The starting design was a 91-residue minibinder that laid several strands and the loop at its N-terminus against a two-component system response regulator from Verrucomicrobiota.

Target sequence: MAHILIIDDDPGVRGVLKAMLERAGYDVAAGGGGVEGLKLAHARRPDLVLLDIEMPGMNGFDVCSLIKTDTALASVPVVIMTGRPIAGVPARAQAVGAVDLLAKPFERDSLLRKVGAYLAGGVAGR

Starting binder sequence: QKFNFKSKDYVRVLVLYKKVGGKEKIISVDFISNPEKLSEKTKKKIKEYKDLDDLIKFAKKNGAPIAKPPGSDSGQSPAMFFFPLKNLLKQ

The two are predicted to dock like this:
């Protein structure tokens, strides 16, 4: 059973994603910010991280960079989520080692297909 | 650059800091992995640092690598310290 970690400061987004992924058969943990998210990742190494960029305090680019520089977590695929996919965000996501960038809000079937692809080896954008 | 650390052998200390008057001032300290392996006295000692530079010096004396992502213009930046557990127990 794949273990997915959600890191997003919006409790509504966390709740919807958690419910959607659990109904699809995934084991899900959710953290409300970078500190809690990193604690959860080290407590139980995830198979996938869904990571919000727009968080107060520690932004998601920094969280992704910390994950990718730590050999205990570096091989975990990180997908960056944003409500505002403005210019420069895709390049920054790639630069910090994210495997993909997803726009909010999510369409359920599309999200579930992409999650399955990320877990199977990270064929981004298909 | 990746760091090759076994999780059980290190205490990961996450520090949030911001630039104040040309100095990097610590905002918060969080123990991310293996905090239960440290005494409360040792945790308190690490949490008492106010200047990032002073904590960096302490980390170097204890052989602790540091992952410090490029600075952010958003006011707060993180740094992750990887303290080898055996060196902290010598406190």
């Amino acid at each position: 059973m794949a273990h997915i970690l959600i890191i997003d400061d919006d409790p509504g987004v966390r709740g919807v994603l958690k419910a959607m992924l659990e109904r699809a058969g995934y084991d899900v943990a959710a953290g409300g910010g970078g500190v809690e998210g990193l604690k959860l990742a080290h407590a139980r190494r995830p198979d996938l991280v869904l990571l919000d960029i727009e968080m107060p305090g520690m932004n998601g680019f920094d969280v992704c960079s910390l994950i990718k520089t730590d050999t205990a977590l570096a091989s975990v695929p990180v997908v960056i989520m944003t409500g505002r996919p403005i210019a420069g965000v895709p390049a920054r996501a790639q630069a910090v080692g994210a495997v993909d960038l997803l726009a909010k809000p999510f369409e359920r079937d599309s999200l579930l297909r992409k999650v399955g692809a990320y877990l199977a080896g990270g064929v981004a954008g298909r | 650059q990746k760091f090759n650390f076994k999780s059980k052998d290190y205490v990961r200390v996450l520090v949030l800091y911001k630039k104040v008057g040309g100095k990097e001032k610590i905002i918060s300290v969080d123990f991310i992995s293996n905090p239960e392996k440290l005494s409360e006295k040792t945790k308190k000692k690490i949490k008492e640092y106010k200047d990032l530079d002073d904590l960096i010096k302490f980390a170097k004396k204890n052989g602790a690598p540091i992952a410090k992502p490029p600075g952010s213009d958003s006011g707060q930046s993180p740094a992750m310290f990887f303290f080898p557990l055996k060196n902290l127990l010598k406190q």

The binder's strands covered the target's helical residues V35, L38, K39, H42, D62 and L66, along with G57 and M58 in a loop. Binder R12 formed a salt bridge with target D70, and the N-terminal loop made backbone hydrogen bonds to target T71. All structures and binding effects described here came from computation, not experiment. Each round altered the parent, meaning the best design up to that point.

Round 1 combined F3->L and S33->I. Binder F3 had hydrogen-bonded through its backbone to target T71, and S33 had rested against target H42. The pair was computed to be unfavorable. I33 still met H42, but L3 lay against target T69 without the bonds to T71, whose loss may have loosened the loop.

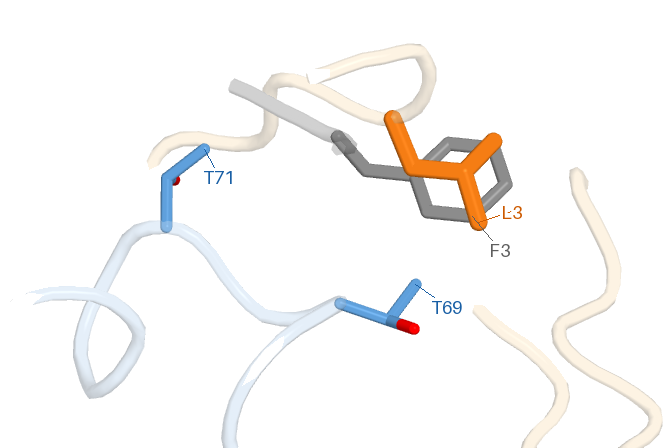
F3->L near target T69 and T71, with the old side chain gray, the new one orange and target residues blue, as in all close-ups. Throughout, dashed lines are the polar contacts of just the one model drawn; the text follows the consensus of the predictions, so the two can differ.

Round 2 tried F5->Y, at a backbone hydrogen bond to target T71, and P78->M, where proline sat against target M58, D62 and L66. The computed effect was neutral, so the parent stayed. Y5 kept the bond and M78 also reached target V63, while binder L14 traded target M58 for L38. The packing seemed rearranged rather than improved.

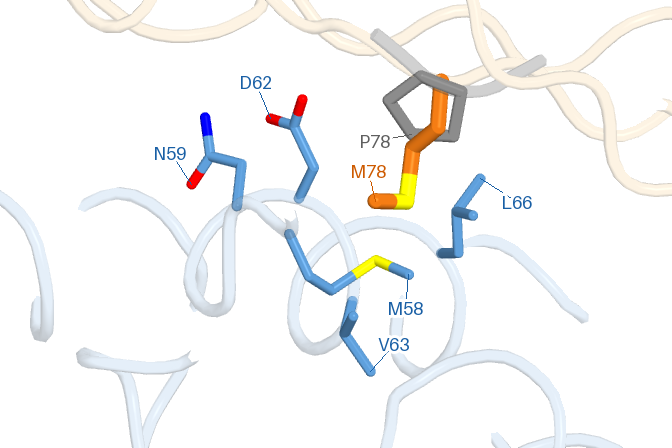
P78->M among target M58, D62, V63 and L66.

In round 3, F5->V came with Q76->I. Binder F5 had the backbone bond to target T71, and Q76 lay over target G57. This variant was computed to be favorable and became the parent. Both contacts persisted, so they did not explain the gain. Isoleucine may have suited the exposed backbone at a glycine better than a polar amide did, but neither substitution was tested alone.

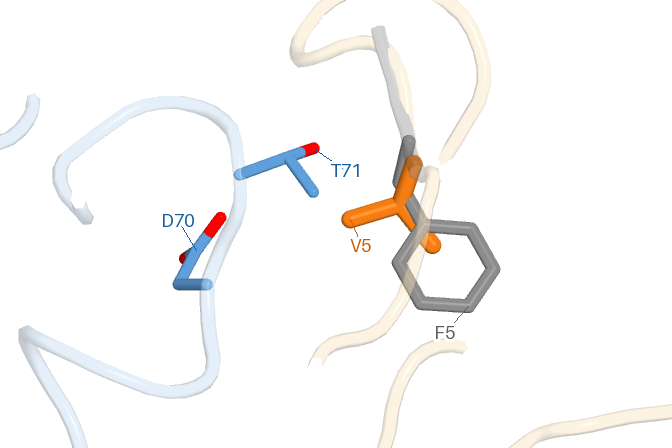
F5->V beside target D70 and T71.

Round 4 made D30->I, next to target V35, and P78->Y, amid target M58, D62 and L66. The result was computed to be strongly unfavorable. Both new residues kept those partners, but binder L14 lost target V35 while gaining L66, and binder L16 lost target M58. A rigid aromatic ring may have displaced the sheet where flexible methionine had been tolerated, although I30 could also have been responsible.

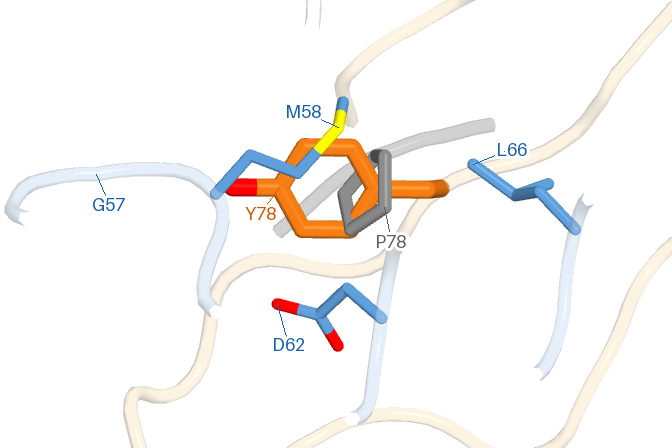
P78->Y with target G57, M58, D62 and L66.

Round 5 introduced L14->E and F31->M. Binder L14 had nestled against target V35 and M58, whereas F31 only grazed target K39. Together they were computed to be strongly unfavorable, and the binder could no longer be placed reliably on the target. The cost of burying a carboxylate among nonpolar side chains was a likely cause, though replacing F31 might also have disturbed the fold.

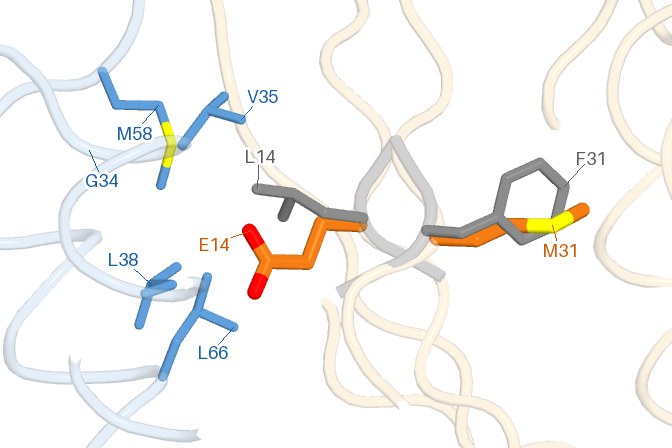
L14->E and F31->M, laid onto the parent's pose, near target V35, L38, M58 and L66.

Round 6 brought K2->V, F3->I and S74->G. In the parent, K2 touched target A74, the F3 backbone bonded to target T69 and T71, and S74 had no lasting partner. The trio was computed to be favorable, and all three were carried forward. V2 now lay against T71, and I3 kept the backbone bonds while adding side-chain contact with T69. Binder N4 gained a hydrogen bond to T71, and binder A67 met T69. Beta-branched residues favor an extended backbone, which may have helped the loop settle along the target, though the credit belonged to the set.

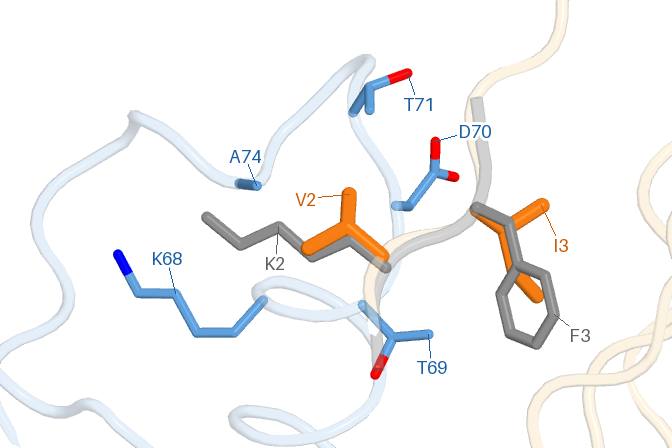
F3->I and K2->V along target T69, D70, T71 and A74.

Round 7 paired R12->K with the reversion I76->Q. Binder R12 had leaned on target H42 and bridged to D70, and I76 had covered target G57. The variant was computed to be unfavorable. K12 and Q76 kept those interactions, while binder N4 was left with only a backbone bond to target T71. A new salt bridge from binder D30 to target K39 did not compensate. Arginine's flat guanidinium may have fitted H42 better, or the reversion may have undone part of round 3.

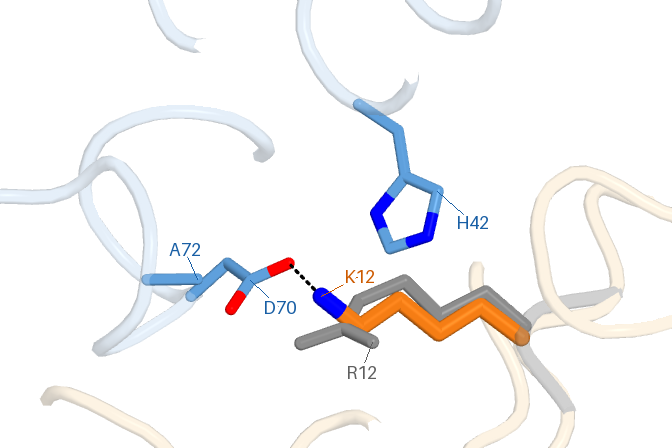
R12->K beside target H42, D70 and A72.

In round 8, D73->G altered a binder residue with no regular target contact, and S77->P one that only skimmed target D62. The outcome was computed to be neutral, and neither was kept. Both positions stayed peripheral. Binder S72 gained a hydrogen bond to target N59 while N4 lost its bond to target T71, perhaps an even exchange.

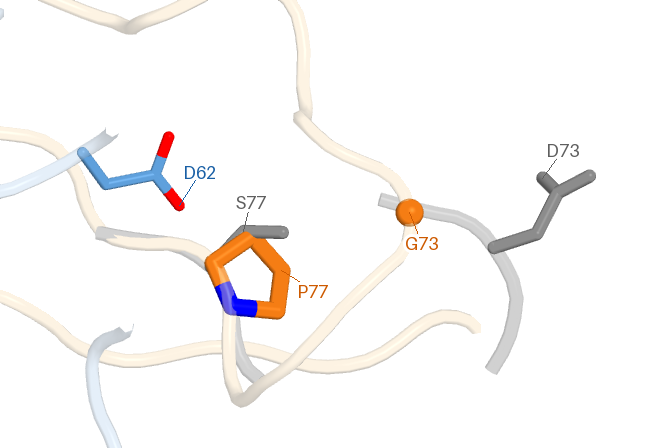
S77->P and D73->G, with target D62.

Round 9 tested N4->D, S28->K and D73->G. Of the three binder residues, only N4 had engaged the target, through contact and a hydrogen bond with T71. This combination was computed to be unfavorable. D4 still touched T71 but made no hydrogen bond, and binder L16 slipped off target M58. Either loss could have mattered, while K28 and G73 remained clear of the target.

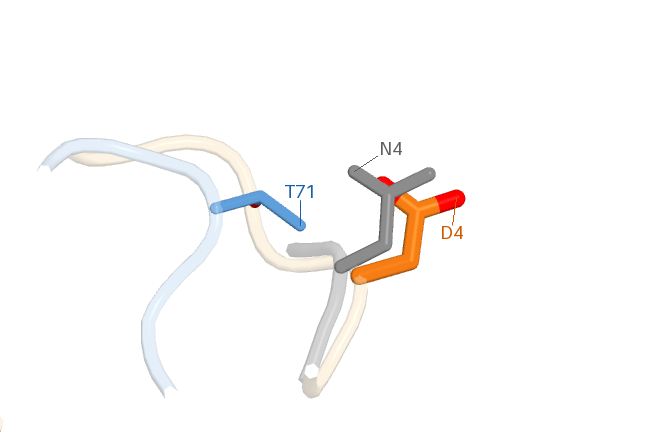
N4->D next to target T71.

Round 10 made L38->I, at a binder position away from the interface, and F82->Y, where the ring lay against target D70. The pair was computed to be neutral and was set aside. Y82 added a hydrogen bond to D70, but such a bond may only repay the cost of taking water away from both groups.

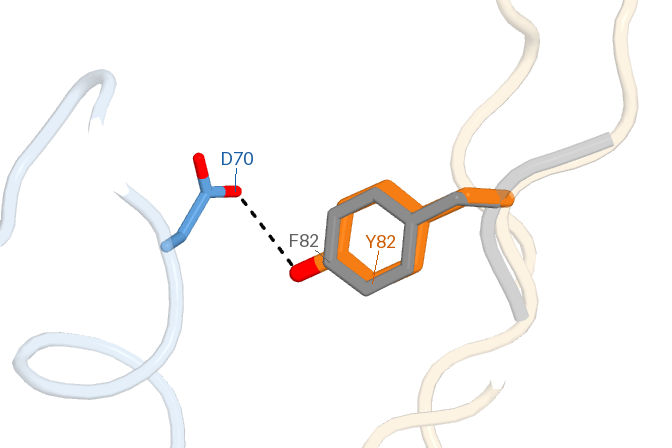
F82->Y against target D70.

Round 11 joined Q1->M to L14->V. Binder Q1 had only brushed target T69, while L14 sat against target V35 and M58. The effect was computed to be strongly unfavorable. M1 remained marginal, V14 made only faint contact with target V35, L38 and M58, and binder N4 lost its bond to target T71. Valine was probably too short to fill the patch, suggesting that nonpolar character alone was not enough.

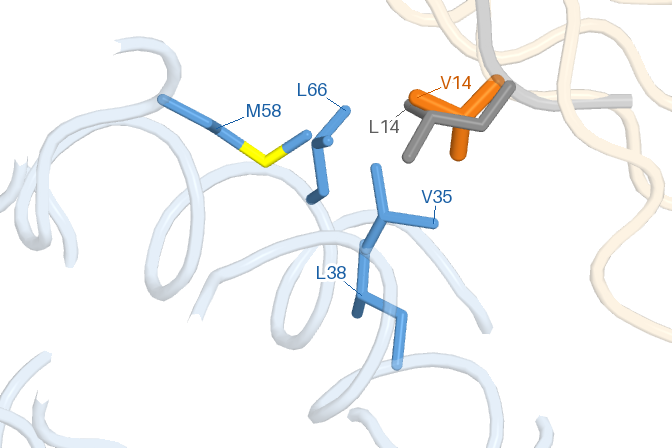
L14->V facing target V35, L38, M58 and L66.

Round 12 comprised I3->S, R12->E and D30->N. Binder I3 had held target T69 and T71, R12 had met target H42 and D70, and D30 had adjoined target V35. The set was computed to be strongly unfavorable. N30 stayed on V35, but S3 lost the backbone bonds and scarcely reached T71. E12 hydrogen-bonded to H42, yet put a negative charge beside D70. Repulsion and a released loop probably both contributed.

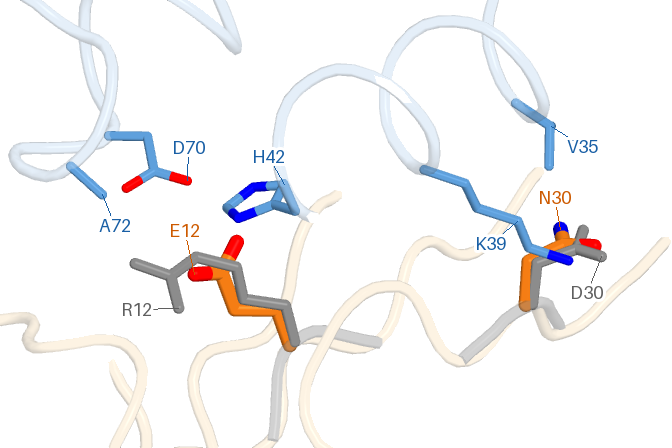
R12->E and D30->N near target V35, K39, H42 and D70.

Round 13 returned to N4->D, now with S7->P and E24->K. Binder N4 had bonded to target T71, S7 had grazed target A72, and E24 had no stable contact. These were computed to be neutral, leaving the parent in place. P7 and K24 stood clear of the target, and this time D4 kept the hydrogen bond. Aspartate could evidently serve here, so it seemed unlikely to explain round 9 by itself.

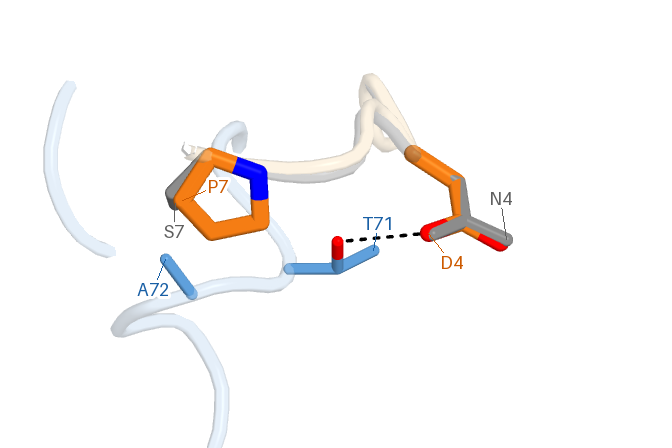
N4->D and S7->P, with target T71 and A72.

Round 14 applied V2->K, V5->E and L16->I. Binder V2 had rested on target T71, V5 had touched it only lightly by this stage, and L16 had met target M58. The variant was computed to be strongly unfavorable. E5 made a backbone bond to T71, but K2 left it and merely brushed target T69, and binder N4 lost its hydrogen bond. I16 reached target V35 and M58 as binder L14 lost M58. The charged loop residues and the reshuffled nonpolar patch were both plausible causes.

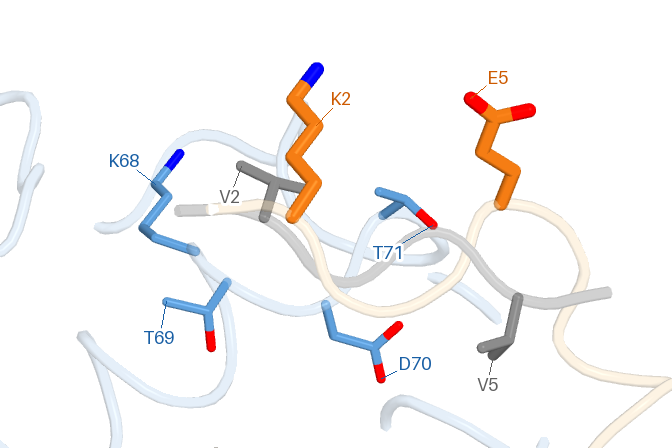
V2->K and V5->E along target K68, T69, D70 and T71.

Round 15 combined I3->N, L14->M and I76->N, at the binder residues that met target T69 and T71, V35 and M58, and G57, respectively. It was computed to be unfavorable. M14 kept its partners and added target L38, but N3 lost the backbone bonds, binder V2 and N4 came away from T71, and N76 hardly reached G57. The two asparagines therefore seemed likelier causes than the methionine.

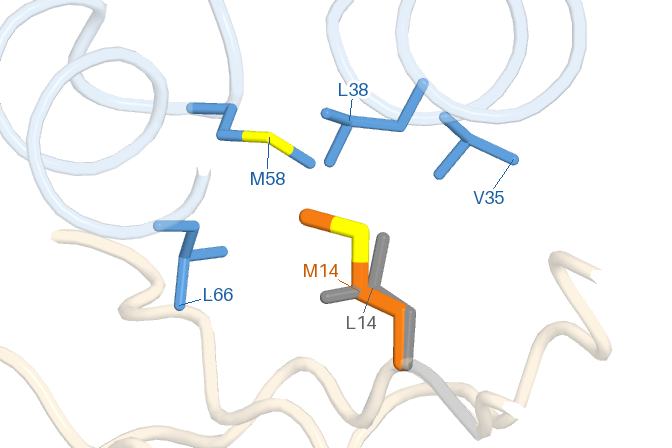
L14->M among target V35, L38, M58 and L66.

Round 16 tried N4->Q, at the hydrogen bond to target T71, and A67->V, where alanine touched target T69. The pair was computed to be unfavorable. V67 extended its contact to target L66, but Q4 lost the bond and only skimmed T71. Glutamine's extra methylene may have carried its amide out of position.

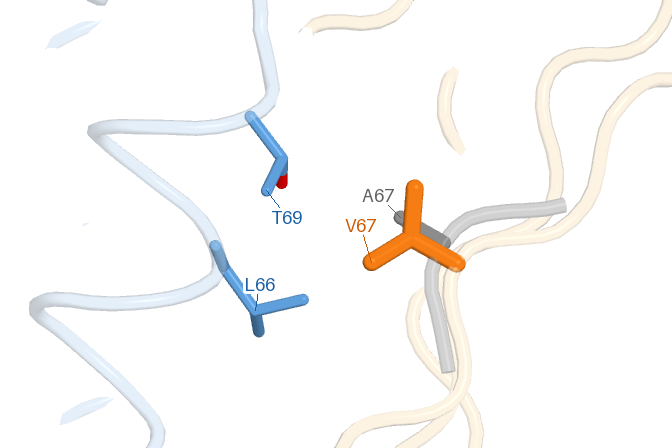
A67->V beside target L66 and T69.

The best design overall was the one from round 6, carrying K2->V, F3->I, F5->V, S74->G and Q76->I. It was computed to be far more favorable than the start, with a confidently predicted interface.

Final binder sequence: QVINVKSKDYVRVLVLYKKVGGKEKIISVDFISNPEKLSEKTKKKIKEYKDLDDLIKFAKKNGAPIAKPPGSDGGISPAMFFFPLKNLLKQ

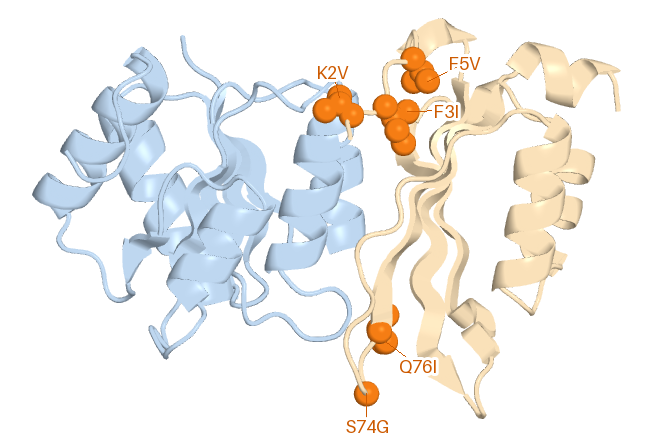
The final complex, with the target pale blue, the binder pale orange and the side chains that differ from the start as orange spheres.

Because substitutions always came in groups, the lessons for single positions remained inferences. The predictions favored a nonpolar center, with leucine at binder positions 14 and 16 over target V35 and M58, and isoleucine at 76 over target G57. Binder I32, against target L38, K39 and H42, was never varied. At binder position 78, proline or methionine appeared to fit, and at 82 either aromatic ring did. Along target T69 and T71, the predictions favored beta-branched residues at binder positions 2, 3 and 5, intact backbone hydrogen bonds, and a short hydrogen-bonding side chain at 4. Between target H42 and D70, they favored arginine at binder position 12. They argued against charge or a shorter side chain at 14, an acid at 12, tyrosine at 78 and polar residues at 3 or 76, and against extra contacts bought at the expense of the grip on target M58 or T71.